Client: The target is FAD assembly factor SdhE from Pseudomonadota: MYSEEDIRRLTWQSRRGMWELDLLFVPFMENHFRDQSVEDQDRFVKLLDCEDQELFLWFMQREKPADPDMERAVTVVLDCVRASKV

The starting nanobody, numbered sequentially, is: EVQLVESGGGVVQPGGSLRLSCAASGFTLRRYVLYWYRQAAGIERELIASILPDGTTHYVDSVKGRFTISRDNSENTMYLQMNSLRAEDTGLYYCTADPIEALIRPVPLEDYWGQGTLVTVSS

Co-folded model of the target and the binder:
């Protein structure tokens, strides 16, 4: 289970040196992470360990993750964040 | 009409250099992520480099340190400077682009690929 202290730490960790990824991860952490299953929370935490270039290409859908857990994590983030936009 | 046109390919010796251009018409590159792909005979196109609107660049390991991607928004053109060329760099080089907004909302997928520009590295 993720405590509020864990979520604060993960929110800090989710800020990347790449502004474009922050457009996804910051609103996901603020608005959606708490509502995910523990399994999807664990997948997202694992996703944060991936390299920024790899993440960017997955989120731009120019490449697909080989790991189904990472593919799921990418899909969850996109679905949550894109659903919140107008 | 929206187009991306590659140019600058040619025949070069190993260790040589070439500079490829990707000129856009019908749209402006400013808010686009730009990509270079290459395709050797019998192999699927592979991504080799990308450049974001803010100038951030990414390269695959096989070209790091040898290739430099750049963009000039005033000329509406992207470039690939290729140095220290090797035989395995031989292939057709293609450019393509995605709007950066595709990260945060669905946009129509448009796969714009030109004819490519041929690079031949021969000994």
């Amino acid at each position: 289970m993720y405590s509020e202290e864990d979520i604060r730490r993960l929110t800090w960790q989710s800020r990347r040196g790449m502004w474009e990824l922050d457009l996804l991860f910051v609103p996901f952490m603020e608005n959606h992470f708490r509502d995910q299953s523990v399994e999807d929370q664990d997948r997202f935490v694992k996703l944060l360990d991936c390299e920024d270039q790899e993440l960017f290409l997955w989120f731009m859908q120019r490449e697909k993750p080989a790991d189904p857990d990472m593919e799921r994590a990418v899909t969850v983030v996109l679905d949550c964040v894109r659903a919140s936009k107008v | 009409e929206v187009q991306l046109v590659e140019s600058g390919g040619g025949v070069v010796q190993p260790g040589g250099s070439l500079r490829l251009s990707c000129a856009a018409s019908g749209f402006t590159l400013r808010r686009y992520v730009l990509y270079w792909y290459r395709q050797a005979a019998g192999i699927e196109r592979e991504l080799i480099a990308s450049i974001l609107p803010d100038g951030t660049t990414h390269y695959v390991d096989s070209v790091k340190g040898r290739f430099t991607i750049s963009r000039d928004n005033s000329e509406n053109t992207m470039y690939l400077q290729m140095n220290s060329l090797r035989a395995e760099d031989t292939g057709l080089y293609y450019c393509t682009a995605d709007p950066i907004e595709a990260l945060i909302r669905p946009v129509p997928l448009e796969d714009y690929w030109g004819q490519g520009t041929l690079v031949t590295v021969s000994s």

Consultant: Every structure and binding outcome here is computed rather than measured.

Client: Binder His58, in CDR2, rests against target Gln53. Does p.His58Phe bind more tightly or more loosely than the start?

Consultant: Far more tightly, by prediction, so it becomes the template for further swaps. Phe58 keeps target Gln53 and adds Met18, Asp52 and Phe56, while binder Pro53 and Asp54 gain contact with target Trp19. A nonpolar ring probably suits this partly hydrophobic patch better than histidine.

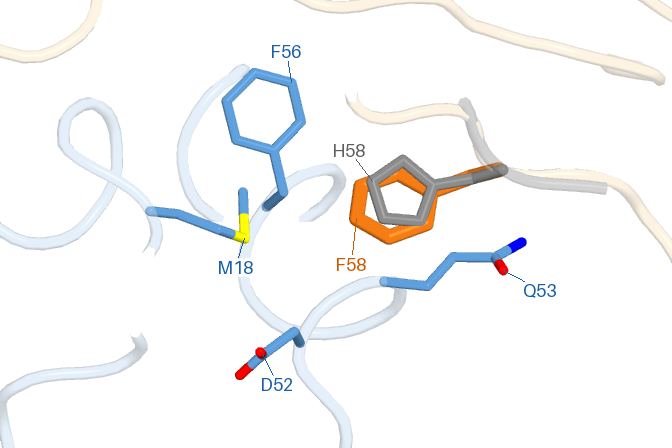
Binder p.His58Phe (old side chain gray, new orange) beside target Met18, Asp52, Gln53 and Phe56 (blue). These views use one predicted model apiece and draw its polar contacts as dashes; only those that persist from model to model count as bonds in the text.

Client: Binder Ala97, in CDR3, grazes target Arg62. Tell me if p.Ala97Gln compromises binding.

Consultant: No, predicted binding is about the same, and the template stays. Gln97 hydrogen-bonds to that arginine through its backbone, so the longer side chain seems to add little.

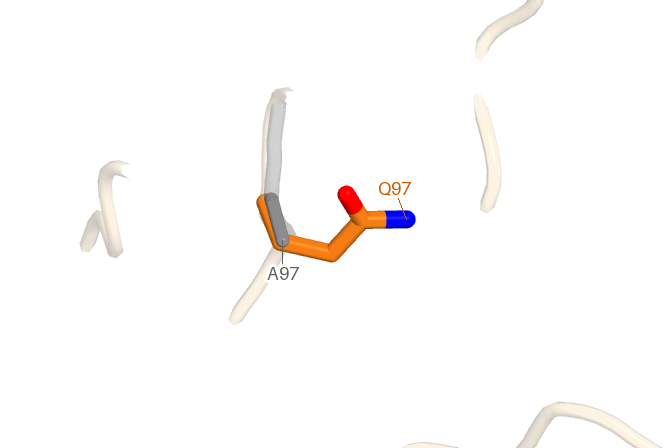
The binder's p.Ala97Gln swap.

Client: Binder Tyr35, in CDR1, contacts target Arg62; binder Leu52, in CDR2, meets target Glu20 and Phe56; and binder Phe58 covers its patch. Would the p.Tyr35Glu + p.Leu52Met + p.Phe58Ile variant hurt the grip?

Consultant: Yes, the predicted grip is far weaker. No reliable pose emerges. Losing two aromatic rings is a plausible cause, but no swap is isolated.

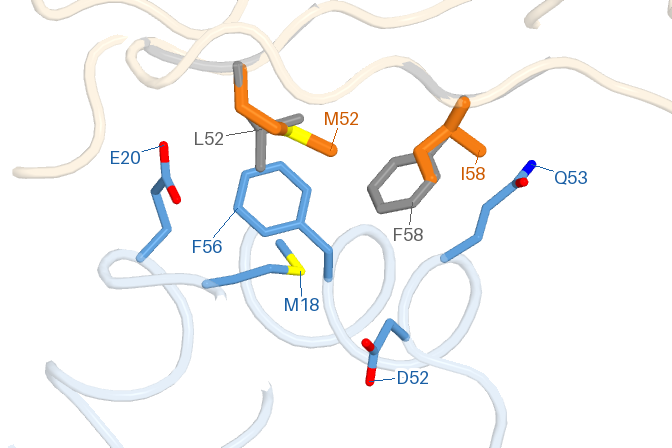
Binder p.Phe58Ile + p.Leu52Met overlaid on the template's pose, near target Met18, Glu20 and Phe56.

Client: Binder Asp54, in CDR2, touches target Trp19 and Glu20, and the backbone of binder Ala102, in CDR3, hydrogen-bonds to target Arg82. What is the net effect of p.Asp54Ser + p.Ala102Lys?

Consultant: A net gain in predicted binding, and this variant becomes the template. Ser54 replaces a negative charge beside target Glu20 with an added hydrogen bond. Lys102 keeps the backbone bond, lies against target Met60 and bonds to its backbone, despite nearing positive Arg62. Either swap could be responsible.

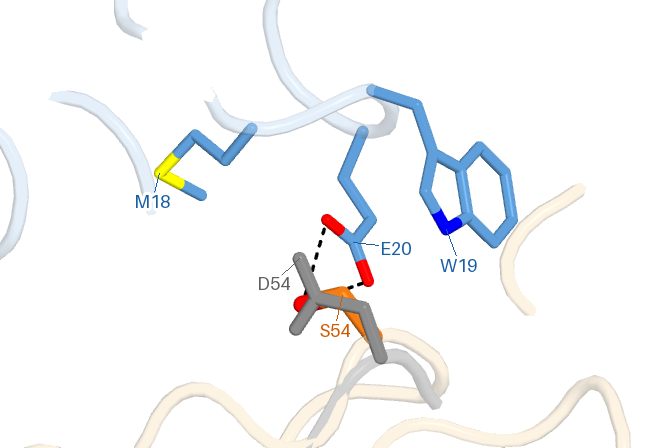
Binder p.Asp54Ser beside target Met18, Trp19 and Glu20.

Client: Binder Leu29, in CDR1, has no stable contact. In CDR3, Ile104 meets target Leu23 and Val81, and binder Arg105 skims target Arg82. Is the interaction likely to be reinforced by p.Leu29Ile + p.Ile104Val + p.Arg105Ser?

Consultant: Yes, it is predicted to be, and all three enter the template. Val104 keeps the same partners. Binder Thr96 now leans on target Arg62, and binder Leu103 leaves target Glu20. Removing a positive charge near target Arg82 may help, but the contacts give no clear explanation.

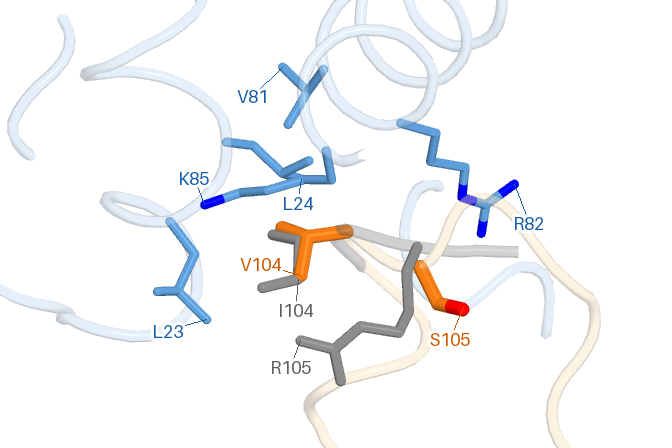
Binder p.Ile104Val + p.Arg105Ser beside target Leu23, Val81 and Arg82.

Client: In CDR3, Asp98 touches target Met60 and forms a salt bridge with Arg62, while binder Pro106 brushes target Arg82. Does p.Asp98Ser + p.Pro106Leu bind more tightly or more loosely?

Consultant: More loosely, as modelled. Leu106 settles against target Arg82 and Val86, but the salt bridge goes, along with hydrogen bonds from binder Thr96 to target Arg62 and binder Lys102 to target Met60. Those losses probably outweigh the new packing.

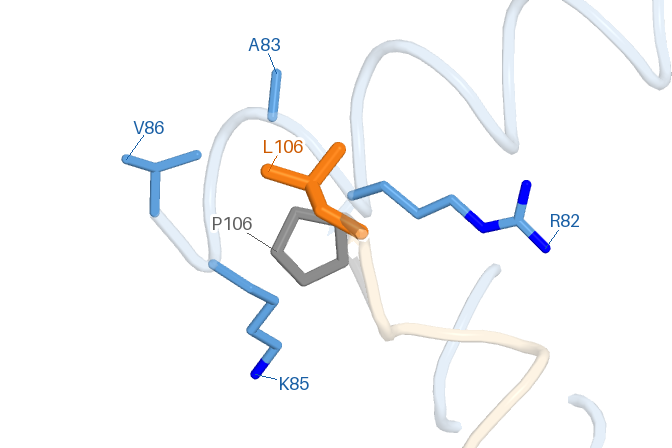
Binder p.Pro106Leu beside target Arg82, Lys85 and Val86.

Client: Binder Ser54 hydrogen-bonds to target Glu20 through both backbone and side chain. Tell me if p.Ser54Gly compromises binding.

Consultant: No, predicted binding holds about level, and the template keeps serine. Glycine retains only the backbone bond. The hydroxyl therefore looks dispensable, and any earlier benefit here may have come from removing aspartate's charge.

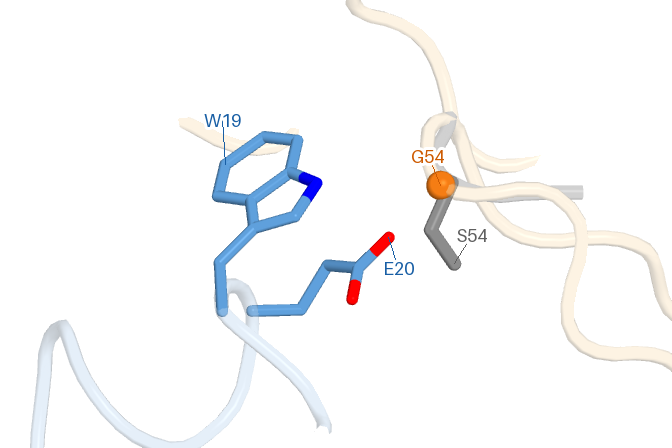
Binder p.Ser54Gly beside target Trp19 and Glu20.

Client: Binder Leu52 meets target Glu20 and Phe56. In CDR3, Pro99 grazes target Met60, and binder Leu103 nestles against target Leu24, Phe59 and Met60. Would p.Leu52Ile + p.Pro99Arg + p.Leu103Asp hurt the grip?

Consultant: Yes, it is expected to weaken greatly, and the binder cannot be placed reliably. Burying aspartate among hydrophobic residues is probably costly, though the other swaps may contribute.

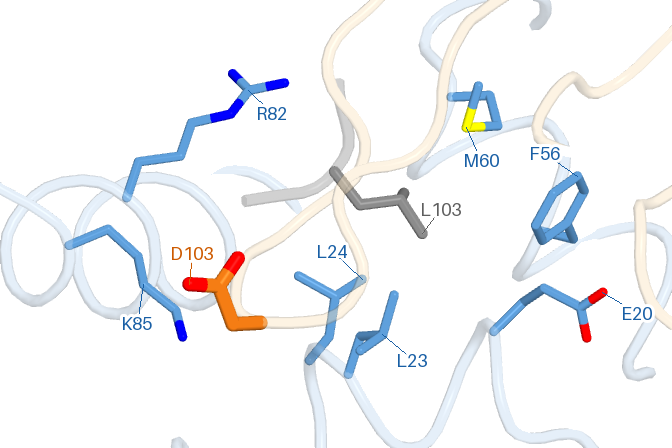
Binder p.Leu103Asp overlaid on the template's pose, near target Leu24, Phe56 and Met60.

Client: Binder Ser54 bonds to target Glu20, while binder Ala97 and Pro106 graze target Arg62 and Arg82 respectively. What is the net effect of p.Ser54Arg + p.Ala97Ser + p.Pro106Ile?

Consultant: A predicted loss. Arg54 rests on target Trp19 but drops both bonds to Glu20. Ser97 gains a backbone bond to target Arg62, which binder Thr96 releases. The lost bonds may explain it.

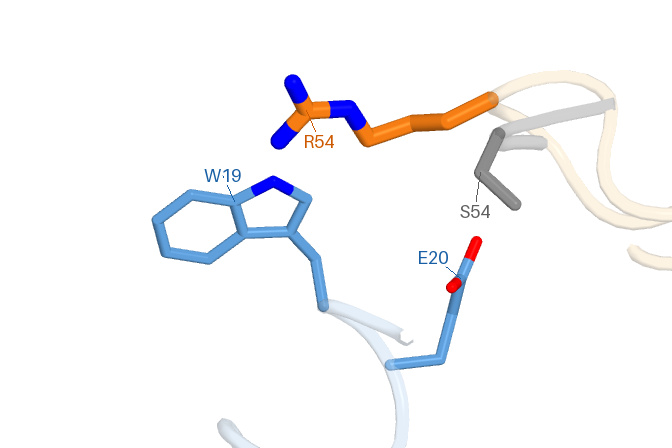
Binder p.Ser54Arg beside target Trp19 and Glu20.

Client: Binder Lys102 bonds to target Met60 and Arg82, and binder Val104 sits against target Leu23 and Val81. Is p.Lys102Ala + p.Val104Gly likely to reinforce the interaction?

Consultant: No, it is predicted to undermine it severely. Those contacts fade and the loop appears to shift, with Gly104 bonding backbone to backbone with target Phe59. Binder Val33, Tyr37 and Pro53 also lose contacts. The two side chains may help seat CDR3, but their effects are not separated.

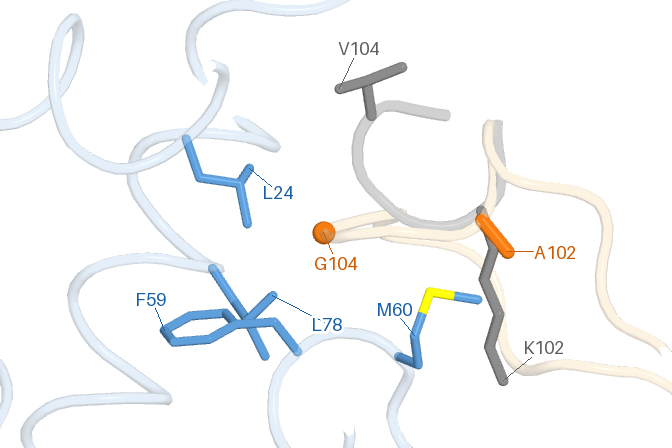
Binder p.Val104Gly + p.Lys102Ala, with the template overlaid on the new pose, near target Leu24, Phe59 and Met60.

Client: Binder Leu103 lies against target Leu24, Phe59 and Met60. Does the p.Leu103Glu variant bind more tightly or more loosely than the template?

Consultant: Far more loosely, by prediction, leaving no dependable pose. As a lone swap, it ties the loss to position 103. The likely reason is that a carboxylate must shed water to enter this nonpolar site between target helices, and gets little in return.

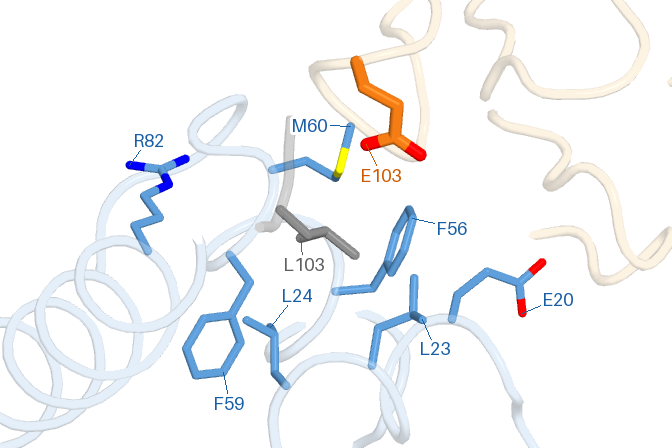
Binder p.Leu103Glu overlaid on the template's pose, near target Leu24, Phe59 and Met60.

Client: Binder Phe58 covers target Met18, Asp52, Gln53 and Phe56. The backbone of neighboring binder Tyr59 bonds to target Gln53, and binder Lys102 holds target Met60 and Arg82. Tell me if p.Phe58Leu + p.Tyr59Ser + p.Lys102Pro compromises binding.

Consultant: Yes, predicted binding is badly compromised, with no trustworthy pose to explain it. Lost aromatic packing or proline's constraint on the CDR3 backbone could each matter.

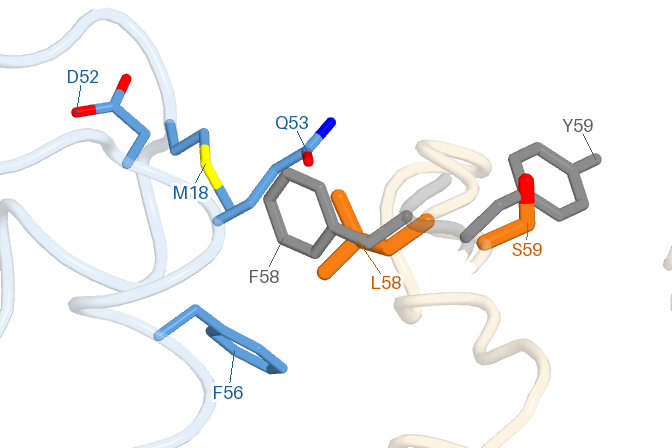
Binder p.Phe58Leu + p.Tyr59Ser beside target Met18, Gln53 and Phe56.

Client: Binder Ser54 bonds to target Glu20, and binder Leu103 occupies its hydrophobic site. Would the p.Ser54Asn + p.Leu103Asp variant hurt the grip?

Consultant: Yes, the computed grip weakens sharply, and the pose is uncertain. The glutamate result points toward the acid at 103, though Asn54 is not tested alone.

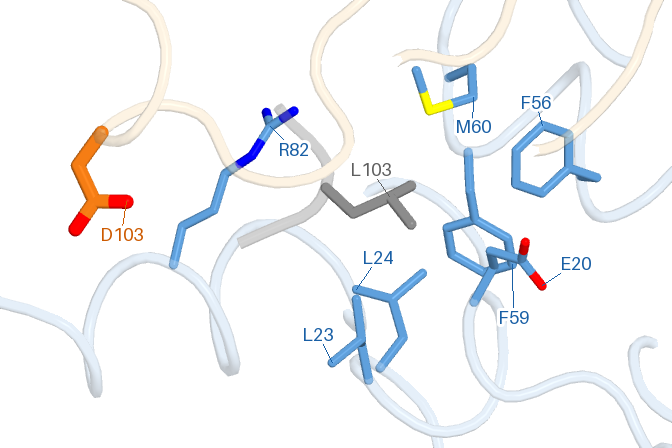
Binder p.Leu103Asp overlaid on the template's pose, near target Leu24, Phe59 and Met60.

Client: Binder Tyr59 bonds to target Gln53. In CDR3, Ile100 touches target Trp19, Glu20 and Phe56, and binder Leu103 meets target Leu24, Phe59 and Met60. What is the net effect of p.Tyr59Thr + p.Ile100Arg + p.Leu103Tyr?

Consultant: A large net loss in predicted binding, and no convincing arrangement appears. A charge at 100 or a bulky ring at 103 may fit poorly where aliphatic side chains sat.

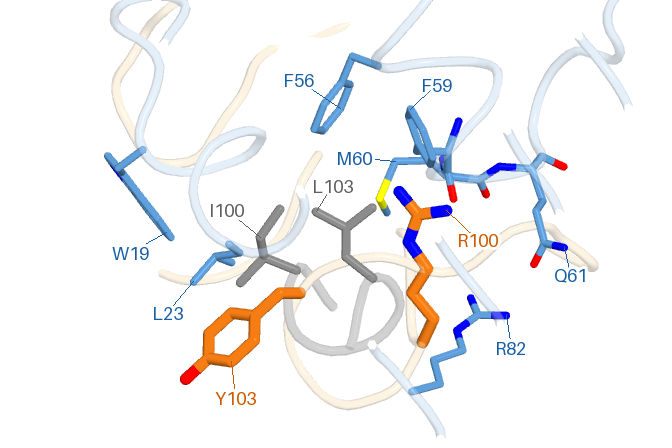
Binder p.Leu103Tyr + p.Ile100Arg overlaid on the template's pose, near target Trp19, Phe56 and Phe59.

Client: Binder Ser54 bonds to target Glu20, binder Leu103 fills its nonpolar site, and binder Pro106 skims target Arg82. Is the interaction likely to be reinforced by p.Ser54Arg + p.Leu103Asn + p.Pro106Tyr?

Consultant: No, it is expected to be greatly undermined, without a settled pose. Even an uncharged polar residue may be unwelcome at 103, but the accompanying swaps cloud that inference.

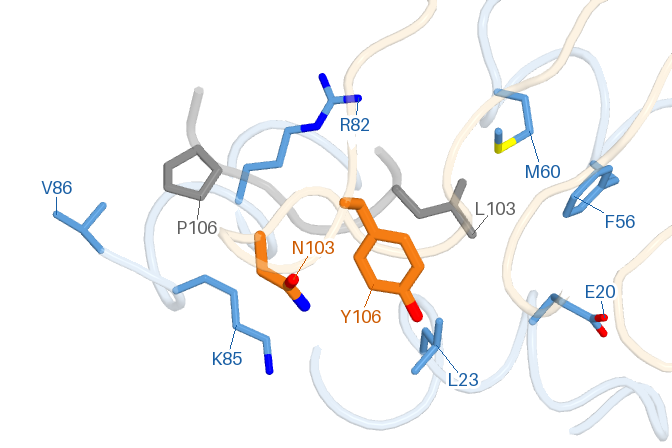
Binder p.Leu103Asn + p.Pro106Tyr overlaid on the template's pose, near target Met60, Arg82 and Val86.

Client: Binder Tyr59 bonds to target Gln53, binder Val104 meets target Leu23 and Val81, and binder Pro106 brushes target Arg82. Does p.Tyr59Thr + p.Val104Leu + p.Pro106Asp bind more tightly or more loosely?

Consultant: More loosely, as modelled. Thr59 loses the backbone bond, Leu104 only grazes its neighbors, and Asp106 forms no salt bridge. New backbone bonds from binder Leu103 and Ser105 to target Arg82 apparently fail to compensate.

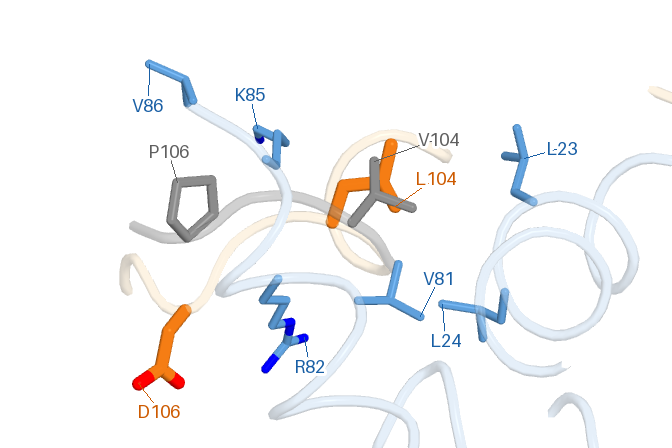
Binder p.Val104Leu + p.Pro106Asp beside target Leu23, Val81 and Arg82.

Client: Which design ranks best, and what does this target want?

Consultant: The best carries p.Leu29Ile + p.Asp54Ser + p.His58Phe + p.Ala102Lys + p.Ile104Val + p.Arg105Ser and is predicted to bind far better than the start: EVQLVESGGGVVQPGGSLRLSCAASGFTIRRYVLYWYRQAAGIERELIASILPSGTTFYVDSVKGRFTISRDNSENTMYLQMNSLRAEDTGLYYCTADPIEKLVSPVPLEDYWGQGTLVTVSS

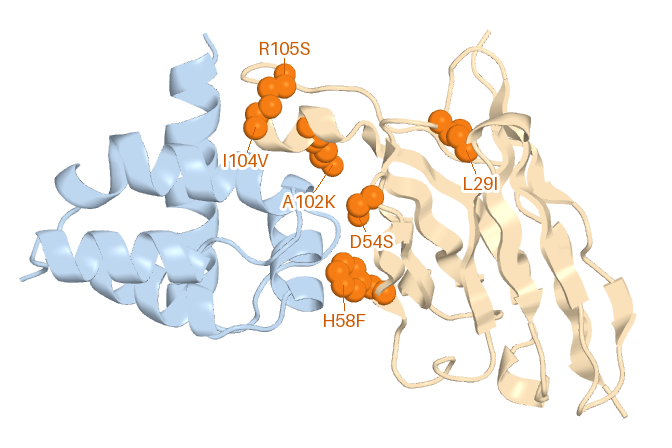
The final complex, target pale blue and binder pale orange, with changed side chains as orange spheres.

Consultant: The predictions favor phenylalanine at binder 58, against target Met18 and Phe56, and leucine at binder 103, against target Leu24, Phe59 and Met60. Single swaps support both. Less directly, they favor a small neutral residue at binder 54, aliphatic side chains at 100 and 104, lysine at 102, and keeping binder Tyr35, Thr96 and Asp98 around target Arg62. They disfavor an acid at binder 103, and combinations that remove the ring at 58, the salt bridge at 98 or the side chain at 104.